Side-chain chemistry of a minibinder against a phage repressor domain

A surface that mixes exposed hydrocarbon with acidic groups poses a chemical problem: a binder must cover the nonpolar side chains without stranding the charges away from water. Such a site, formed largely of strands, was presented by the bacteriophage CI repressor C-terminal domain-containing protein of Veronia pacifica. The structures and binding outcomes described here were all computed, and none was measured.

Target sequence: MDFYGLTESNALIVEQSDNRYFIDQSETKPTSGKYRIDIEGSLSVNQIQRLPGKLVIDFNGERLELAESDIKVLGRVAMTMSKD

Starting binder sequence: SILERLMERVKAMGVDPNDPEEKRKGLEKFIKIIAQELGKKVNLASIPPKDMERLESYFSLLLKAIKNGDEELIEIIIALMMRIVKKLN

The predicted pose of the binder on its target:
């Protein structure tokens, strides 16, 4: 059964800070949104914006410009649940 | 892990972000430390200027992240710097 467009085969649940993220692992080409990414083994969930020829990651107000080839996009956040 | 060791080492360096000479020397030392962890030899003089510019920019942000205690940002910046060093010839 699909929840928020997630399926059993493409769904992933990730907990980070006070949030629970529901990841659609089928969405691996970043455009605009919150994504799970891997940089040399460092895993995180970050807001990404695609600009011509580059990506910008927002990290708590700090903007990090990087080439798309420098990261592996593992999926897009479909839903966020915050801790009460 | 390599990232955990690199985080400990760069914090221990105590680089003053407001001293340009100390900052450049710290960057050069950290590049060599990264290369050592990757089992790689790096000649600082052969690093393409474009890559060195990126490393300088990341290192400046890294020092700011260390000062602010932003552990997640520290880790991701070090990972990006590792990626650059790993791709060097």
């Amino acid at each position: 059964m699909d929840f928020y467009g997630l399926t059993e085969s493409n769904a992933l649940i990730v907990e980070q800070s006070d949030n629970r993220y529901f990841i659609d692992q089928s969405e691996t080409k970043p455009t605009s949104g919150k994504y799970r990414i891997d940089i040399e083994g460092s895993l995180s969930v970050n807001q990404i914006q695609r600009l011509p020829g580059k990506l910008v990651i927002d990290f708590n107000g700090e903007r990090l410009e990087l080439a798309e080839s420098d990261i592996k996009v593992l999926g897009r956040v479909a839903m966020t649940m915050s801790k009460d | 892990s390599i990232l955990e060791r690199l985080m400990e080492r760069v914090k221990a360096m105590g680089v003053d972000p407001n001293d340009p000479e100390e900052k450049r020397k710290g960057l050069e030392k950290f590049i060599k430390i990264i290369a050592q962890e990757l089992g790689k030899k790096v000649n600082l003089a052969s690093i393409p200027p474009k890559d060195m510019e990126r490393l300088e920019s990341y290192f400046s942000l890294l020092l700011k992240a260390i000062k602010n205690g932003d552990e997640e940002l520290i880790e991701i910046i070090i990972a990006l710097m590792m990626r650059i060093v790993k791709k060097l010839n």

The 89-residue helical binder met the site mainly through helices 3 and 4. Each round altered the best design so far, called the template, and was compared with it. Changes always refer to the binder, and target residues are labelled as such.

Round 1 combined p.Arg54His and p.Ala79His. Arg54 had formed a salt bridge with target Asp70, and Ala79 had rested on target Ile39. Predicted binding was reduced, and the starting design remained the template. The variant had no reliable placement, but histidine may have been too short for the bridge or too bulky in place of alanine.

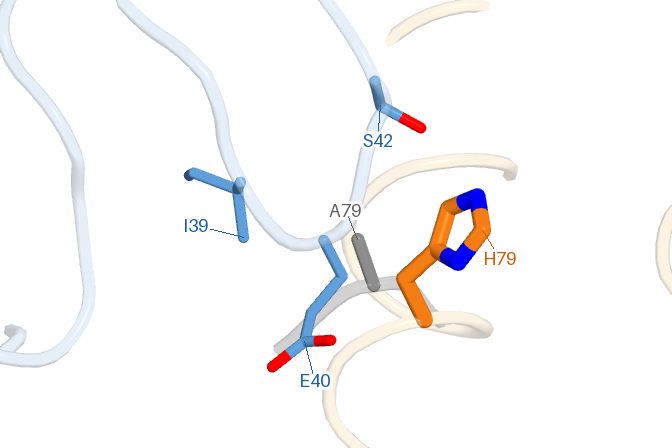
The p.Ala79His change beside target Ile39, Glu40 and Ser42, with the old side chain gray, the new one orange and target residues blue. Here and below, any dashes link polar atoms that lie close in one sampled model; some don't hold up in repeat predictions, and the text doesn't count them.

Round 2 paired p.Leu73Gln, at a leucine touching target Phe59 and Glu62, with p.Ala79Leu, again over target Ile39. The variant ranked lower and was discarded. Its position was uncertain, leaving lost nonpolar contact at 73 and crowding at 79 as possible causes.

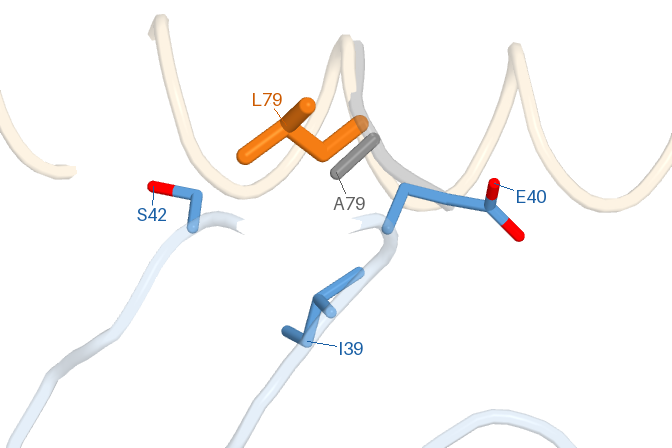
The p.Ala79Leu change near target Ile39, Glu40 and Ser42.

In round 3, p.Leu61Phe replaced a residue that grazed target Glu62 and Leu64, while p.Ala79Trp enlarged the one facing target Ile39. This pair came out behind in the prediction, without a trustworthy binding geometry, and was dropped. The replacements of Ala79 together suggested little spare room there, although none was tested alone.

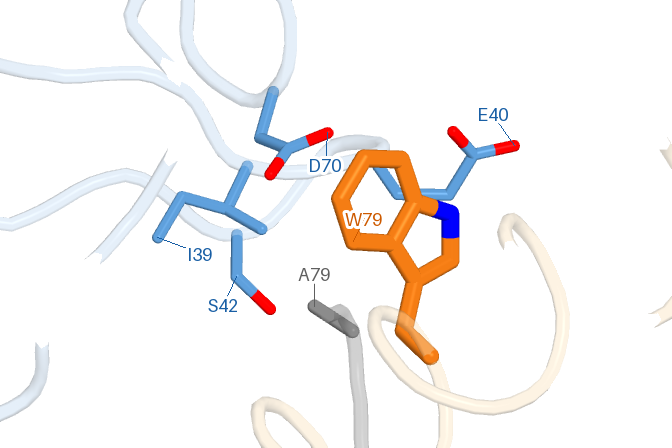
The p.Ala79Trp change with target Ile39, Glu40, Ser42 and Asp70.

Round 4 introduced p.Ile76Trp and p.Lys87Tyr. Ile76 had lain against target Ile39 and Phe59, and Lys87 had paired with target Asp70. Predicted binding was essentially unchanged, so the template stood. Tryptophan additionally reached target Ile37, Ile57 and Leu64 and hydrogen-bonded to target Ser44, whereas tyrosine only brushed target Glu40. The wider packing may have been offset by losing the salt bridge and the hydrogen bond from binder Glu75 to target Ser42.

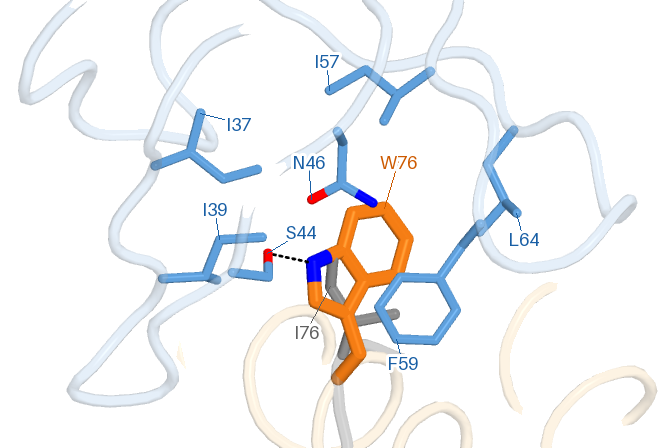
The p.Ile76Trp change among target Ile37, Ile39, Ser44, Ile57, Phe59 and Leu64.

Round 5 made p.Arg54Lys and p.Lys64His, at residues that had formed salt bridges with target Asp70 and Glu62, respectively. The variant was less likely to bind, by the model, and was set aside. No dependable complex emerged, but mostly neutral histidine would plausibly make a poorer partner for glutamate.

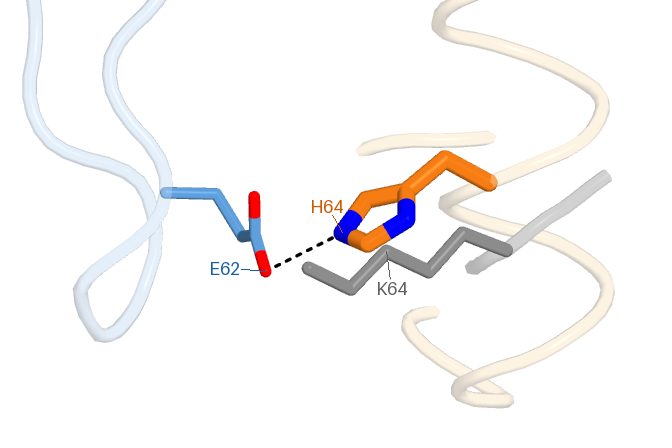
The p.Lys64His change opposite target Glu62.

In round 6, p.Lys64Phe replaced the same partner of target Glu62, and p.Asp70Leu altered a binder loop residue lightly touching target Phe59 and Asn60. The design was predicted to bind more weakly and was not kept. Its contacts were unresolved, though the loss of charge at 64 again offered an explanation.

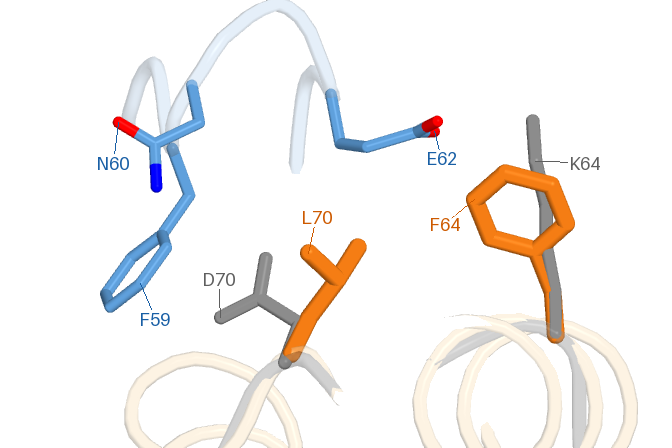
The p.Lys64Phe and p.Asp70Leu changes, laid onto the template's pose, near target Phe59, Asn60 and Glu62.

Round 7 joined p.Tyr58Gln with p.Ile76His. Tyr58 had hydrogen-bonded to the backbone of target Glu65, and Ile76 had covered target Ile39 and Phe59. The variant ranked about level, and the template was retained. Because the model could not place it confidently, this was weak evidence that either change was tolerated.

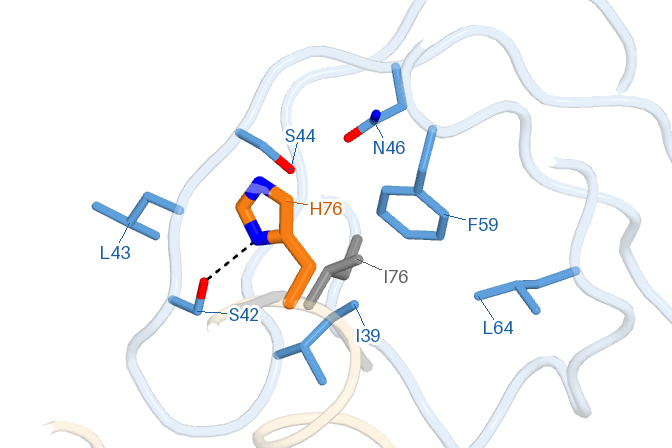
The p.Ile76His change near target Ile39, Ser44, Phe59 and Leu64.

Round 8 comprised p.Glu72Arg and p.Arg83Tyr. Glu72 had leaned on target Phe59, while Arg83 had touched target Glu40 and Asp70, forming a salt bridge with the former and a hydrogen bond to the backbone of target Ser69. Predicted binding fell, and both changes were discarded. With no credible arrangement, the charge reversal and the rigid ring could not be told apart as causes.

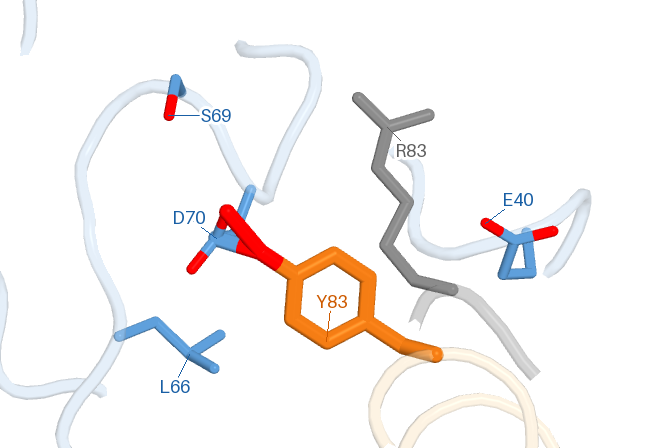
The p.Arg83Tyr change among target Glu40, Leu66, Ser69 and Asp70.

In round 9, p.Glu72Gly and p.Leu73Val shortened neighbours that had both touched target Phe59, the leucine also reaching target Glu62. The pair ranked lower and was abandoned. The geometry was again uncertain, but smaller residues might have uncovered the ring, and glycine tends to destabilize helices.

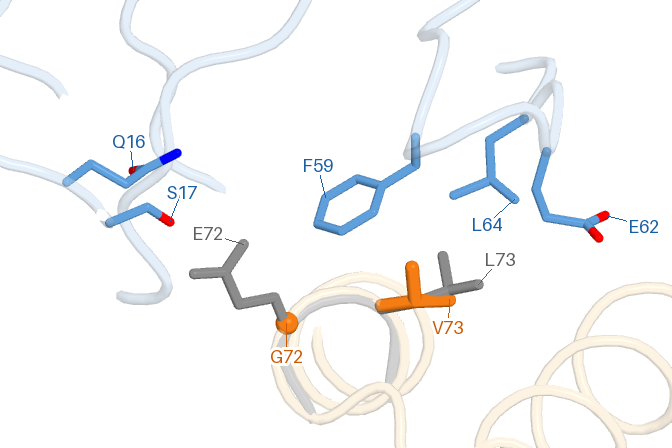
The p.Leu73Val and p.Glu72Gly changes, laid onto the template's pose, near target Gln16, Ser17, Phe59 and Glu62.

Round 10 combined p.Leu61Val, at the marginal contact with target Glu62 and Leu64, and p.Leu80Ile, at a residue seated on target Ile39 and Leu66. The variant was predicted to bind more tightly and became the template. Val61 settled against target Glu62, while Ile80 added target Phe59 to its partners. Branching nearer the backbone may have suited the surface at either position.

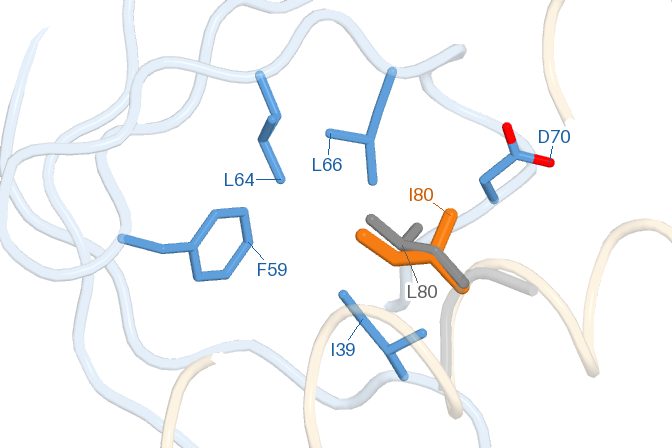
The p.Leu80Ile change among target Ile39, Phe59, Leu64 and Leu66.

Round 11 applied p.Arg54Lys and p.Arg83Gln to the arginines that had formed salt bridges with target Asp70 and Glu40, respectively. Predicted binding was sharply reduced, and neither change was kept. No firm placement was found. Glutamine may have given up the charge pairing while offering little nonpolar packing in return, although the lysine could also have contributed.

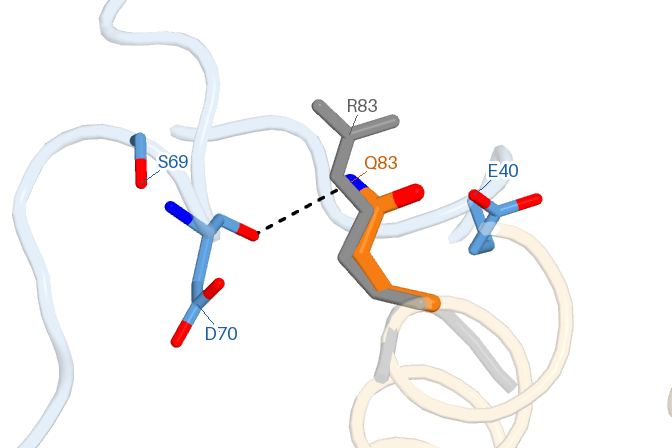
The p.Arg83Gln change beside target Glu40, Ser69 and Asp70.

In round 12, p.Ile80Leu reverted the residue touching target Ile39, Phe59 and Leu66, and p.Arg83Ile replaced the arginine engaging target Glu40, Ser69 and Asp70. The variant came out behind in the prediction, leaving the template intact. Leu80 no longer reached target Phe59, and Ile83 lay against both acids without arginine's polar bonds. Either loss might have outweighed a new contact between binder Ala79 and target Glu40.

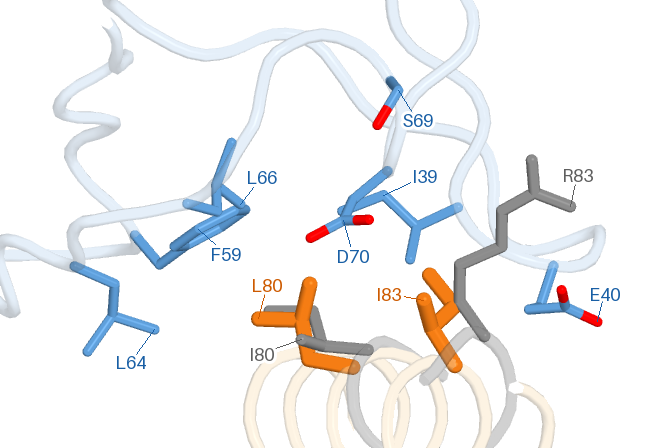
The p.Ile80Leu and p.Arg83Ile changes with target Ile39, Glu40, Phe59, Leu66 and Asp70.

Round 13 introduced p.Ser57Lys, where serine had made no lasting contact, and p.Ile76Leu, over target Ile39 and Phe59. Predicted binding was improved, and both changes were carried forward. Lys57 only skimmed target Arg63, while Leu76 exchanged target Ile39 for target Ile57 and Leu64. Binder Arg54 gained a hydrogen bond to the backbone of target Glu65, and binder Glu72 engaged target Ser17 and Phe59. Binder Ile80 and Lys87 lost touch with target Ile39 and Ser69, respectively. These scattered shifts suggested that the helices had settled into a better fit.

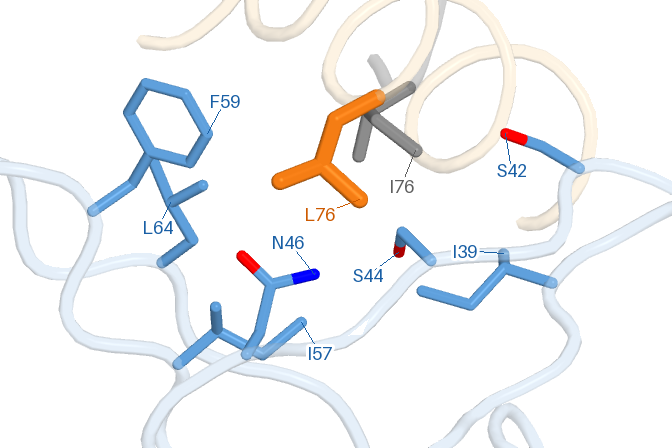
The p.Ile76Leu change among target Ile39, Ile57, Phe59 and Leu64.

Round 14 paired p.Ile77Val, at a contact with target Leu64, and p.Arg83Val, at an arginine by then forming salt bridges with target Glu40 and Asp70. The design was more likely to bind, by the model, and became the template. Val77 scarcely met target Leu64 and binder Leu76 left target Phe59, but Val83 touched both acids and reached target Leu66. Compact nonpolar packing may have compensated for the bridges. Isoleucine had not reached that leucine in round 12, although the accompanying changes differed.

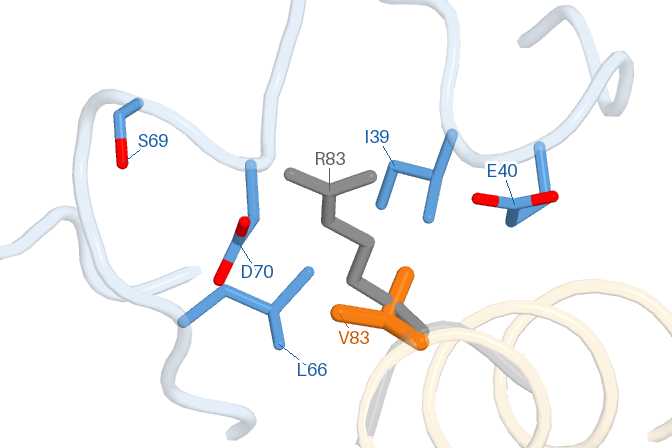
The p.Arg83Val change among target Ile39, Glu40, Leu66 and Asp70.

In round 15, p.Glu71Pro altered a residue with no stable target contact, and p.Leu73Glu one resting on target Phe59. Predicted binding stayed about the same, and the pair was not adopted. Pro71 remained clear of the target, while Glu73 kept the ring contact and hydrogen-bonded to target Asn60. Binder residues 61, 76 and 77 gained contact with that ring as 70 and 72 lost it, suggesting a roughly even exchange.

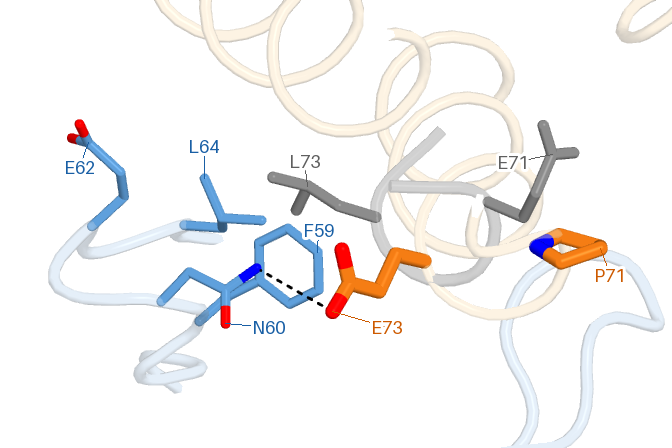
The p.Leu73Glu and p.Glu71Pro changes near target Phe59, Asn60, Glu62 and Leu64.

Round 16 made p.Tyr58Gln and p.Glu72Asn. Tyr58 had covered target Leu64 and bonded to the backbone of target Glu65, while Glu72 had touched target Gln16 and Phe59 and hydrogen-bonded to target Ser17. The variant ranked lower and was discarded. Gln58 only grazed target Leu64, and Asn72 retained only target Phe59. Shorter reach probably cost more than was recovered through new contacts from binder Asp70 and Leu76, though round 7 left the role of Tyr58 uncertain.

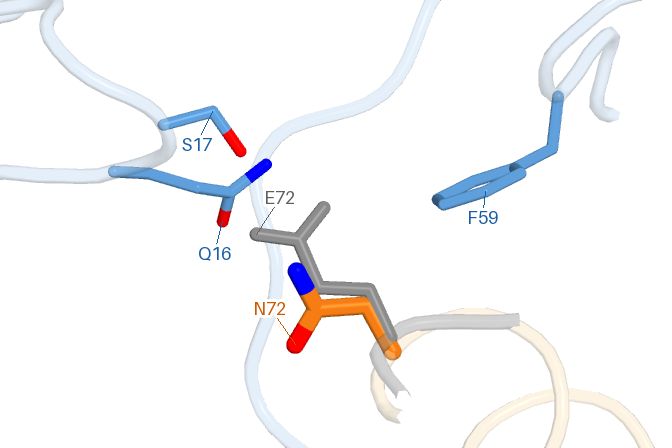
The p.Glu72Asn change beside target Gln16, Ser17 and Phe59.

Round 17 combined p.Leu3Lys, at a helix 1 contact with target Ser42, and p.Val83Asn, at the residue touching target Glu40, Leu66 and Asp70. The variant was predicted to bind far more weakly and was dropped. Lys3 added a hydrogen bond to the backbone of target Glu40, and Asn83 bonded to target Asp70 but left target Leu66. Binder Arg54 traded its backbone bond for a salt bridge with target Asp70, and binder Leu76 moved from target Ile57 to Phe59. The new polar bonds may not have repaid the cost of taking these groups out of water.

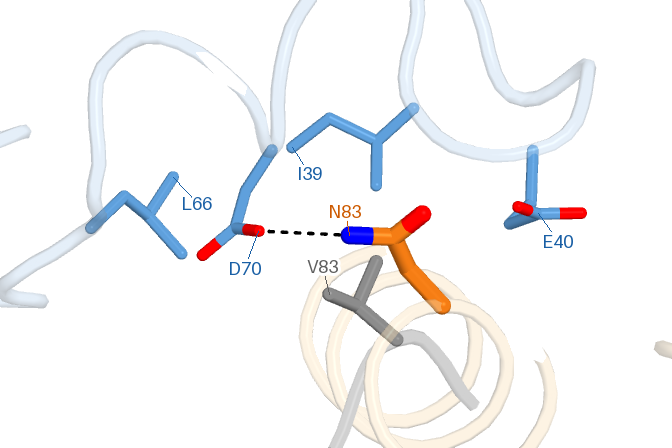
The p.Val83Asn change among target Ile39, Glu40, Leu66 and Asp70.

The best design was that of round 14, carrying p.Ser57Lys, p.Leu61Val, p.Ile76Leu, p.Ile77Val, p.Leu80Ile and p.Arg83Val. It ranked far above the start, with a confidently predicted interface.

Final binder sequence: SILERLMERVKAMGVDPNDPEEKRKGLEKFIKIIAQELGKKVNLASIPPKDMERLEKYFSVLLKAIKNGDEELIELVIAIMMVIVKKLN

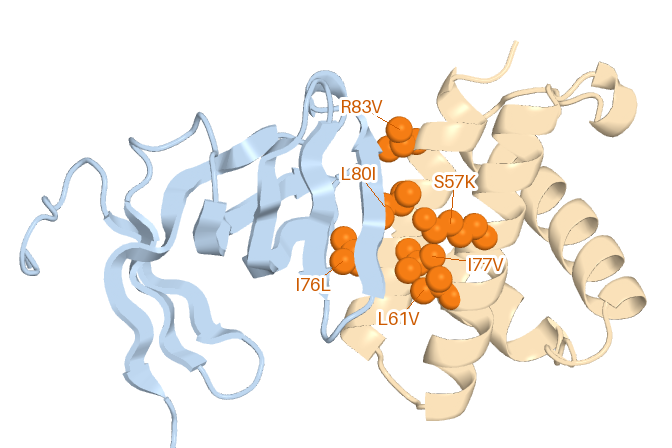
The final complex, with the target pale blue, the binder pale orange and side chains differing from the start as orange spheres.

Although paired changes left individual contributions uncertain, the predictions favored an aliphatic core on helix 4: Leu76 on target Ile57 and Leu64, Ile80 on target Leu64 and Leu66, compact Val83 reaching target Leu66, and small Ala79 over target Ile39. Binder Leu73 covered target Phe59, where glutamate also appeared tolerable, and Val61 met target Glu62. At the rim, the favored design kept lysines 64, 86 and 87 opposite target Glu62, Glu40 and Asp70, respectively. Its Arg54 and Tyr58 bonded to the backbone of target Glu65, and its Glu72 and Glu75 to target Ser17 and Ser42. The predictions argued against bulk at 79, loss of charge at 64, shortening or charge reversal at 72, and neutral polar side chains at 83.